A histidine in a helix of the target, a DUF3343 domain-containing protein from Eubacteriales, marked one side of the site studied here. Nearby ran a β-strand whose backbone paired with CDR3 of the starting nanobody. All structures and binding outcomes were computed rather than measured.

Target sequence: MKTQFITGSITYAIRGRDLLRKHGFKARMEKTPNHLDRVGCGYSIIVEGDADKAEEVLRNARVKILGKIKLN

Starting nanobody: EVQLVESGGGVVQPGGSLRLSCAASGFTLSDNNNYWYRQAAGIERELIASIKSDGSIYYVKSVKGRFTISRDNSENTMYLQMNSLRAEDTGLYYCATLPWNRRRGLRELHWGQGTLVTVSS

The predicted pose of the binder on its target:
């Protein structure tokens, strides 16, 4: 399962990706396309694994997420 | 409740056309950003087109010029006109919407069930 978490900054994306990797997730980051509800720049975390557990990890560490897209 | 129901998929020859429909209920399409994704066998869903609440439209390079997204607000329905179809367009086509989820404090994408498009000779 792949899930895209939309963040509002590169700092949150970096922190979130690193935190998810520390918790055993396969995670990478990419720039969020503007057509996904953003003007200008934003960054996303692409994670493989359980989307709900990954979201819980991010929220518990207070990594602000703006959106969640389950890709499969 | 938010519901999206795709229709219009089928089998078509290369070079042919299909028109997909996405009927929405439980929310107003024109108040939201809405999307078409497709999924070929063995790969993840990919975004192919979008229409934002402000009417702005986006296509990925592989479909630009061949596909047209549109919205009929009186019918609360979104469409995808697919022309000049190719074998690589074969896949399951999903409509989706990205509404604000007040409880979760984020936007969360909602999917339809999908409609199958097969382009084969």
């Amino acid at each position: 399962m792949k899930t895209q978490f939309i963040t509002g900054s590169i700092t949150y994306a970096i922190r979130g990706r690193d935190l998810l990797r520390k918790h055993g997730f396969k995670a990478r980051m990419e720039k969020t396309p503007n057509h996904l509800d953003r003007v200008g720049c934003g960054y996303s975390i692409i994670v493989e694994g359980d989307a709900d557990k990954a979201e819980e990890v991010l929220r518990n560490a207070r990594v602000k997420i703006l959106g969640k897209i389950k890709l499969n | 409740e938010v519901q999206l129901v795709e229709s219009g998929g089928g089998v078509v020859q290369p070079g042919g056309s299909l028109r997909l429909s996405c009927a929405a209920s439980g929310f107003t399409l024109s108040d939201n950003n809405n999307y078409w994704y497709r999924q070929a066998a063995g790969i993840e869903r990919e975004l192919i087109a979008s229409i934002k609440s402000d009417g702005s439209i986006y296509y990925v390079k592989s479909v630009k010029g061949r596909f047209t997204i549109s919205r009929d607000n009186s019918e609360n329905t979104m469409y995808l006109q697919m022309n000049s179809l190719r074998a690589e367009d074969t896949g399951l086509y999903y409509c989706a919407t990205l509404p604000w989820n007040r409880r979760r404090g984020l936007r969360e994408l909602h999917w339809g069930q999908g409609t199958l498009v097969t382009v084969s000779s």

Residues were numbered sequentially along each chain, not by an antibody scheme. Initially, binder R107, L109 and W111 hydrogen-bonded to the backbone of target L66, K68 and K70, while binder L47, K52 and Y58 surrounded the histidine, target H35. Each step mutated the best nanobody so far, termed the parent sequence.

## Step 1: K52A

In CDR2, K52 hydrogen-bonded to the backbone of target N34 and rested against target H35. K52A was expected to leave binding as it was, and was not retained. The variant could not be placed reliably, but the outcome suggested that the lysine's contacts contributed little.

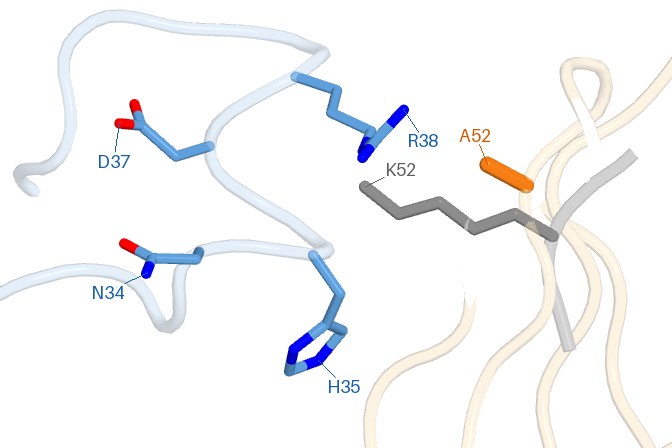
K52A beside target N34 and H35, with the old side chain in gray, the new in orange and target residues in blue. Throughout, dashed lines are the polar contacts of just the one model drawn; only those that persist from model to model count as bonds in the text.

## Step 2: R107W+E108D

In CDR3, R107 paired its backbone with target L66 and K68, and E108 grazed the latter. Given R107W+E108D, the variant was expected to roughly equal the parent sequence in binding, and was set aside. W107 preserved the pairing and added contact with target V39, while D108 remained peripheral. Backbone hydrogen bonds can survive a considerable change of side chain.

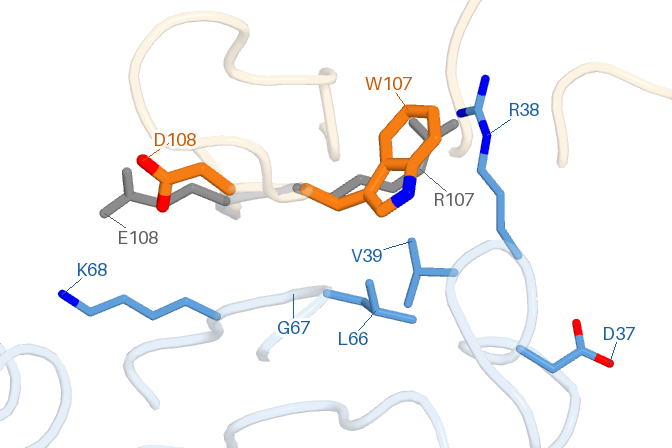
R107W+E108D with target V39, L66 and K68.

## Step 3: Y58R+R104H

Y58 in CDR2 lay against target H35, while R104 in CDR3 formed a salt bridge with target E55 and a backbone hydrogen bond to target R59. The predicted binding outcome for Y58R+R104H, relative to the parent sequence, was a loss. No dependable geometry emerged. Histidine, shorter and mostly uncharged, would replace the salt bridge poorly, but either mutation could have been responsible.

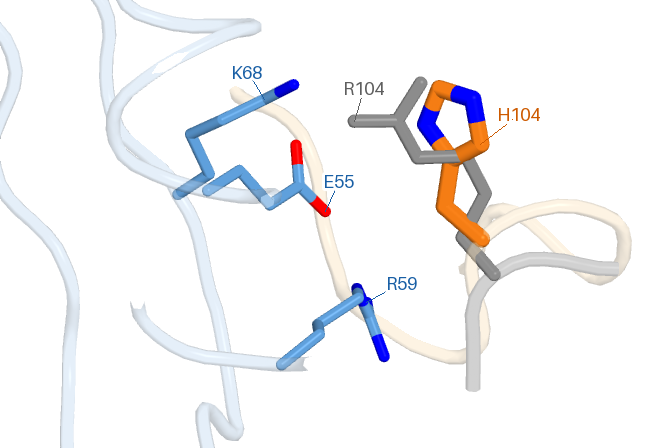
R104H with target E55, R59 and K68.

## Step 4: Y35L

Binder Y35, in CDR1, leaned on target L36. Modelling suggested that Y35L had little effect on recognition of the target, and the parent sequence stood. The leucine's contacts were uncertain, although another hydrophobic side chain plausibly sufficed there.

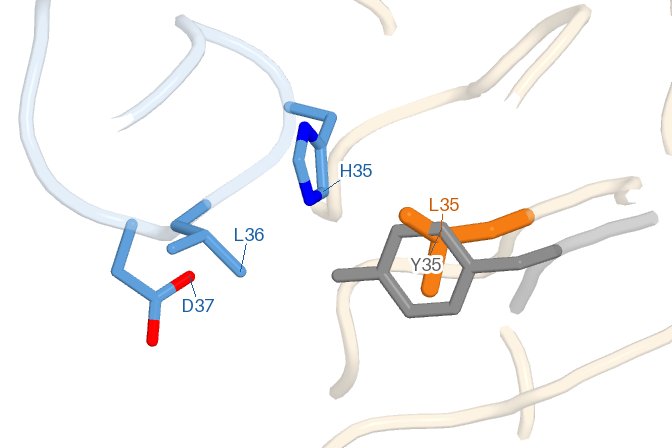
Y35L near target H35 and L36.

## Step 5: R107T

R107T altered the CDR3 residue whose backbone paired with target L66 and K68. This variant was predicted to bind less tightly than the parent sequence. Its placement was unresolved, and backbone contacts alone did not explain the loss. Since tryptophan had been tolerated alongside E108D, the position may have preferred a large side chain.

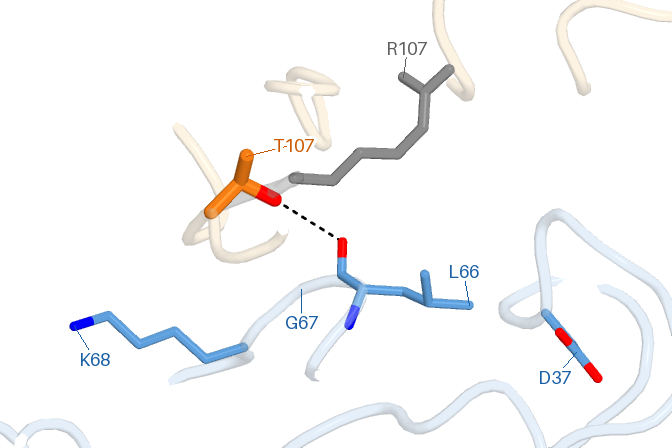
R107T beside target L66, G67 and K68.

## Step 6: Y35F+R104S

This pair removed the hydroxyl of binder Y35, next to target L36, and the charge of binder R104, opposite target E55. Y35F+R104S was predicted to be detrimental to binding relative to the parent sequence. The new contacts could not be assigned. A lost salt bridge was a plausible cause, though the mutations were not separated.

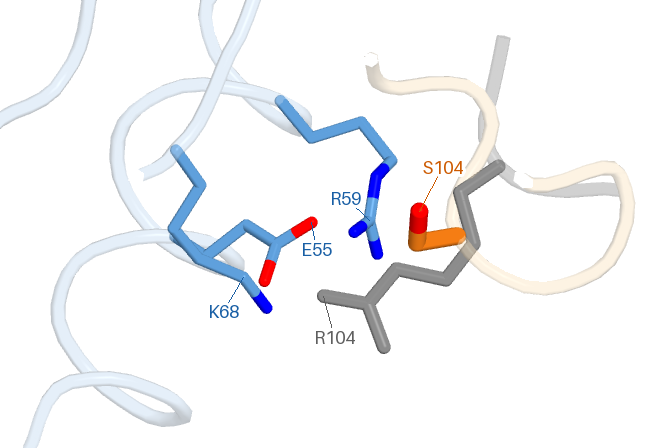
R104S with target E55, R59 and K68.

## Step 7: Y58F

The ring of binder Y58 met target H35. Y58F was expected to leave binding essentially unchanged, so tyrosine stayed. Phenylalanine made the same contact, implying that the hydroxyl added little.

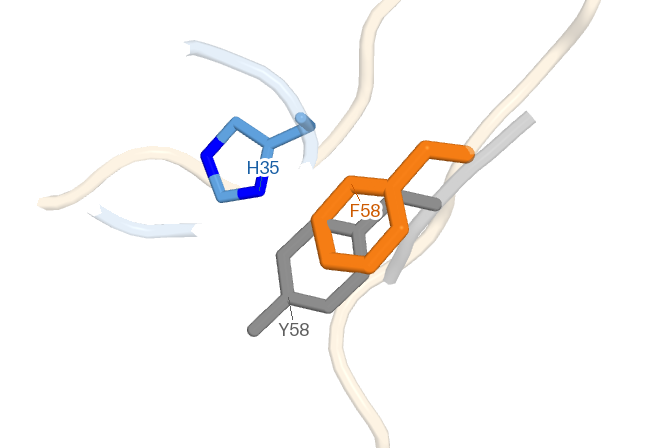
Y58F next to target H35.

## Step 8: L98E+L109I

In CDR3, L98 only brushed target L36, K68 and I69, whereas L109 paired with the backbone of target K68 and rested on target I69. Given L98E+L109I, the variant was expected to fall short of the parent sequence in binding. No trustworthy arrangement was obtained. A carboxylate among hydrophobic residues could have been costly, as could the altered branching at binder position 109.

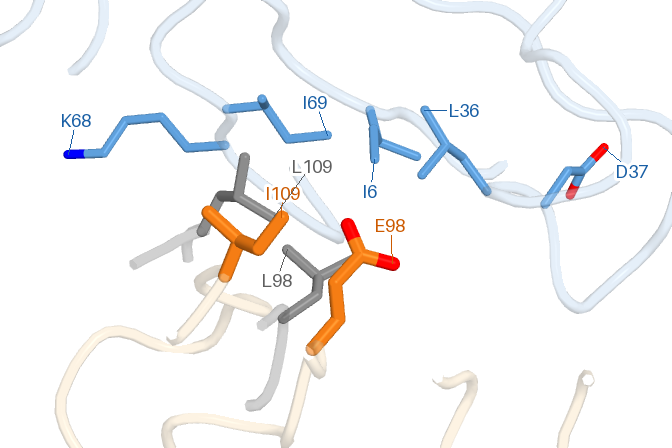
L98E+L109I with target I6, L36, K68 and I69.

## Step 9: R104N

R104N changed only the arginine that bridged to target E55. Against the parent sequence, the computed binding outcome was a loss. Although the complex was poorly defined, this mutation isolated the position and suggested that the salt bridge outweighed any repulsion from nearby target K68.

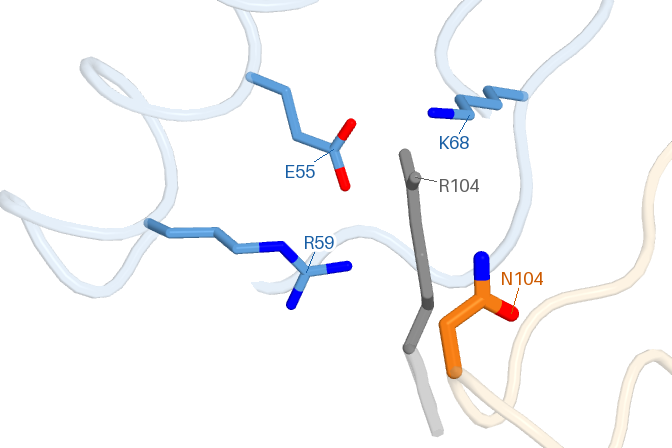
R104N with target E55, R59 and K68.

## Step 10: L98F

Binder L98 lay at the limit of contact with target L36, K68 and I69. Modelling suggested that L98F greatly enhanced recognition, and the variant became the parent sequence. F98 settled against target I6, L36 and I69. Its larger ring probably filled a hydrophobic space between helix and strand that leucine had left open. Binder R104 also came near the like-charged target R59.

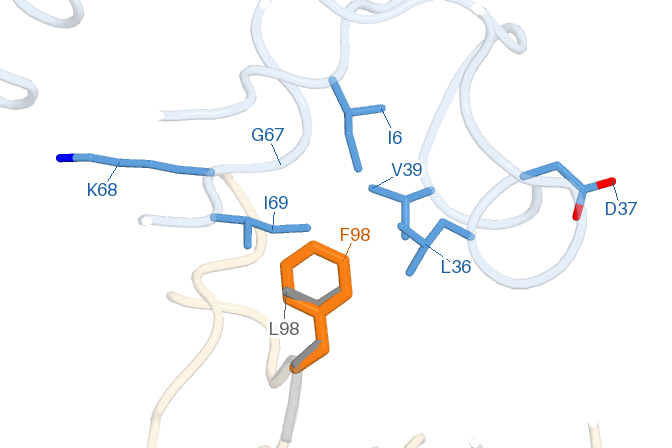
L98F among target I6, L36 and I69.

## Step 11: I57T+L109M

I57 in CDR2 had no consistent target contact, while binder L109 engaged the backbone of target K68 and lay against target I69. The I57T+L109M variant was predicted to bind more tightly than the parent sequence, and both mutations were carried forward. T57 still lacked a steady partner and M109 repeated the leucine's contacts, so the contacts neither explained the gain nor assigned it to one mutation.

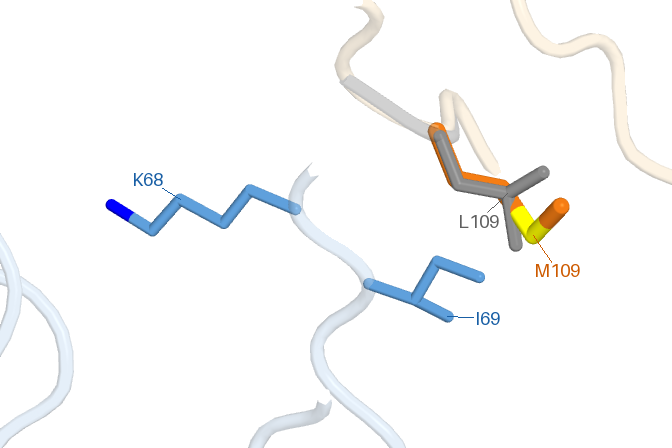
L109M beside target K68 and I69.

## Step 12: M109H

Binder M109 covered target I69 and paired with the backbone of target K68. M109H was predicted to be strongly detrimental to binding and was discarded. The variant had no reliable placement, but a rigid, polar ring probably suited the isoleucine surface less well than flexible, nonpolar methionine.

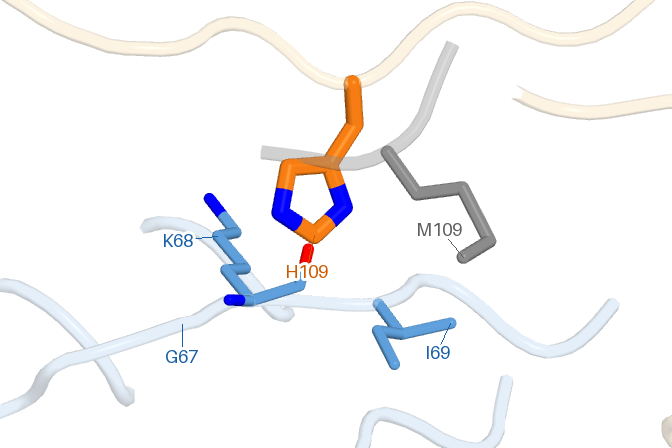
M109H, superimposed on the pose of the parent sequence, with target G67, K68 and I69.

## Step 13: E108D

Binder E108 made only glancing contact with target K68. E108D, which shortened the side chain but preserved its charge, was expected to weaken binding greatly, and glutamate was kept. The resulting complex was uncertain, and so slight a contact did not explain the loss. The tolerance seen in step 2 may have depended on the accompanying R107W or on the earlier parent sequence.

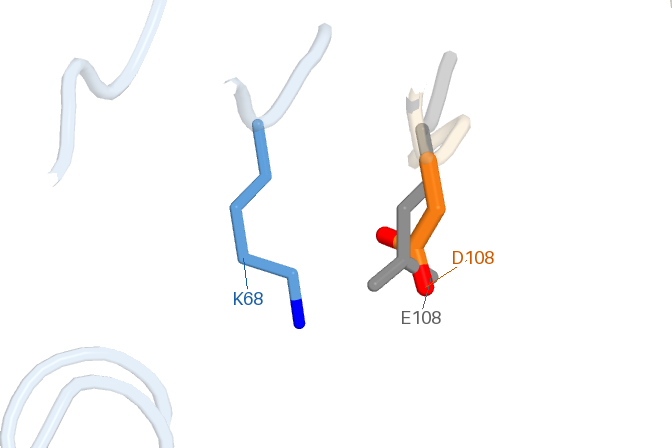
E108D near target K68.

## Step 14: Y58E

Binder Y58 still rested on target H35. Given Y58E, the variant was expected to surpass the parent sequence in binding, and replaced it. E58 maintained contact with the histidine and hydrogen-bonded to its backbone. Binder Y35 and S50 also gained contact with target H35, and binder L47 with target L36. The slimmer hydrogen-bond acceptor may have let this face sit closer to the helix than either aromatic residue had.

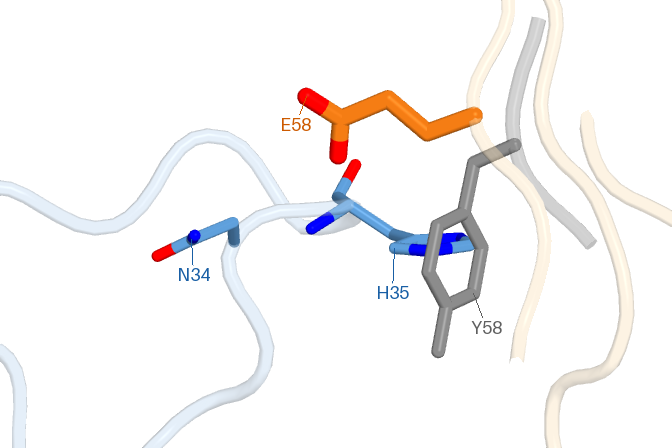
Y58E with target N34 and H35.

## Step 15: F98L

Binder F98 now lay against target I6, G67 and I69. The predicted binding outcome for the reversion F98L was a loss, so phenylalanine remained. Leucine again scarcely reached target L36, K68 and I69, supporting the inference that this space needed more hydrophobic bulk.

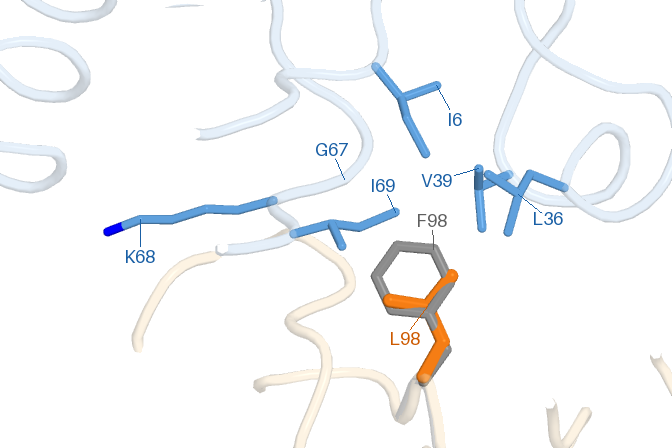
F98L among target I6, L36, G67 and I69.

## Step 16: M109L

M109L restored the original residue opposite target K68 and I69, leaving binder T57 in place. Modelling suggested that it severely hindered recognition, and methionine was retained. Leucine preserved both local contacts, but framework W111 lost its contact with target I69. Methionine therefore mattered in its own right, perhaps by helping to seat that tryptophan.

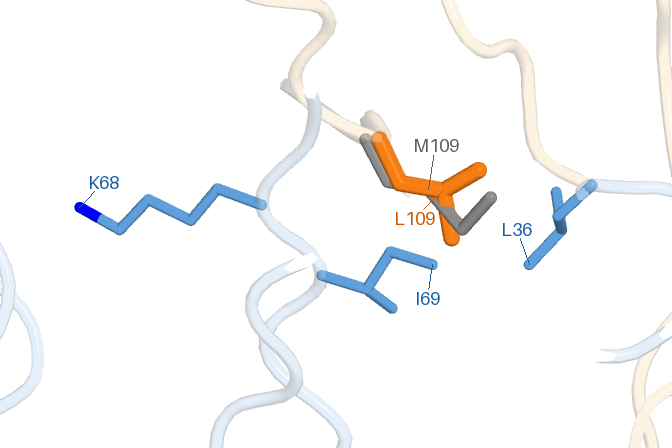
M109L with target L36, K68 and I69.

## Step 17: N33D

N33 in CDR1 had no persistent partner on the target. The N33D variant was predicted to bind more tightly than the parent sequence and was adopted. D33 formed a salt bridge with target R38, which also came against binder R107. The added negative charge probably attracted the target arginine and may have eased repulsion between the two basic side chains.

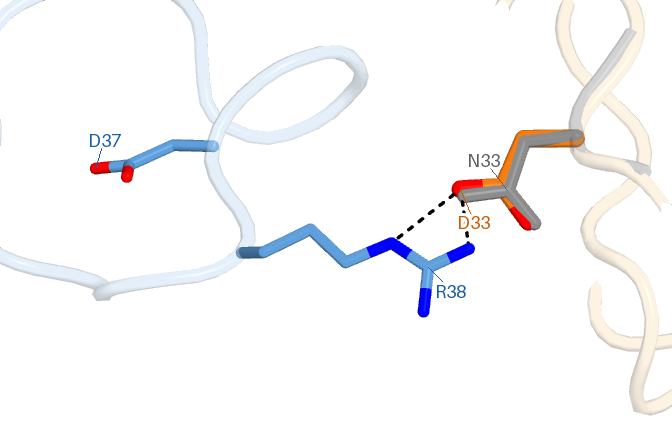
N33D near target D37 and R38.

## Step 18: R104S

Binder R104 still bridged to target E55 and hydrogen-bonded through its backbone to target R59. R104S, now made alone, was predicted to be detrimental to binding and was not kept. Serine lost both interactions and merely skimmed target R59, while binder E108 gained closer contact with target K68. As with asparagine, the likely deficit was in reach and positive charge.

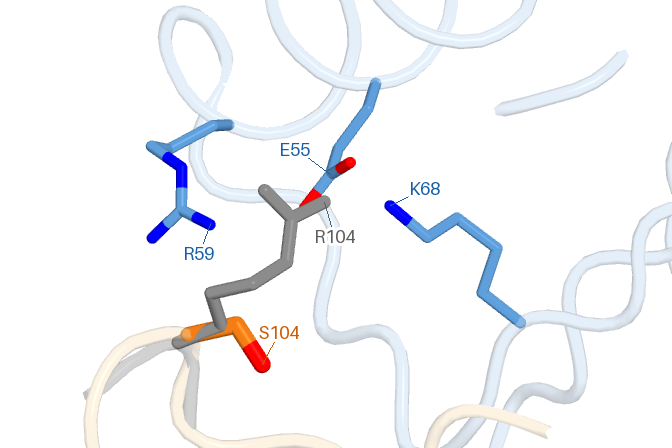
R104S with target E55, R59 and K68.

## The resulting design and the target's preferences

The best design carried N33D+I57T+Y58E+L98F+L109M and was predicted to bind far better than the starting nanobody, with a confidently modelled interface.

Final sequence: EVQLVESGGGVVQPGGSLRLSCAASGFTLSDNDNYWYRQAAGIERELIASIKSDGSTEYVKSVKGRFTISRDNSENTMYLQMNSLRAEDTGLYYCATFPWNRRRGLREMHWGQGTLVTVSS

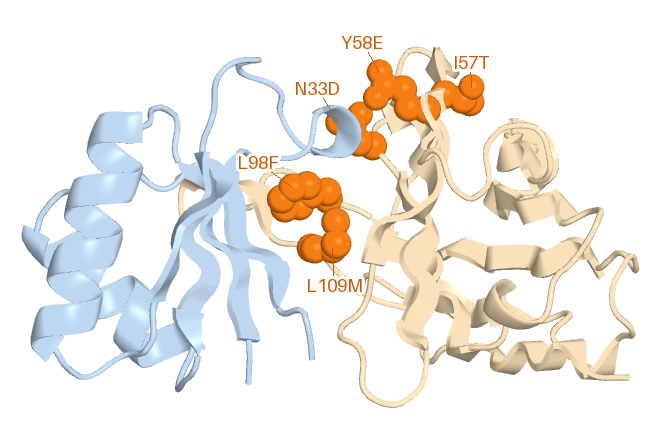
The final complex, with the target in pale blue, the binder in pale orange and side chains that differ from the start as orange spheres.

The predictions favored a binder that paired the backbone of positions 107 and 109 with the target strand and covered the adjoining hydrophobic surface. Phenylalanine at 98 spanned target I6, L36, G67 and I69, while M109 and W111 of the binder also met target I69. Complementary charges were favored around this core, with arginine at 104 for target E55 and aspartate at 33 for target R38. Beside target H35, glutamate was preferred to an aromatic residue at 58, although its hydrogen bond was absent from the final model.

The predictions disfavored leucine at binder position 98, leucine or histidine at 109, short neutral residues at 104, threonine at 107, and aspartate at 108 when introduced alone. Binder positions 35 and 52 tolerated leucine and alanine, respectively, in the starting design, and the contribution of T57 was never isolated.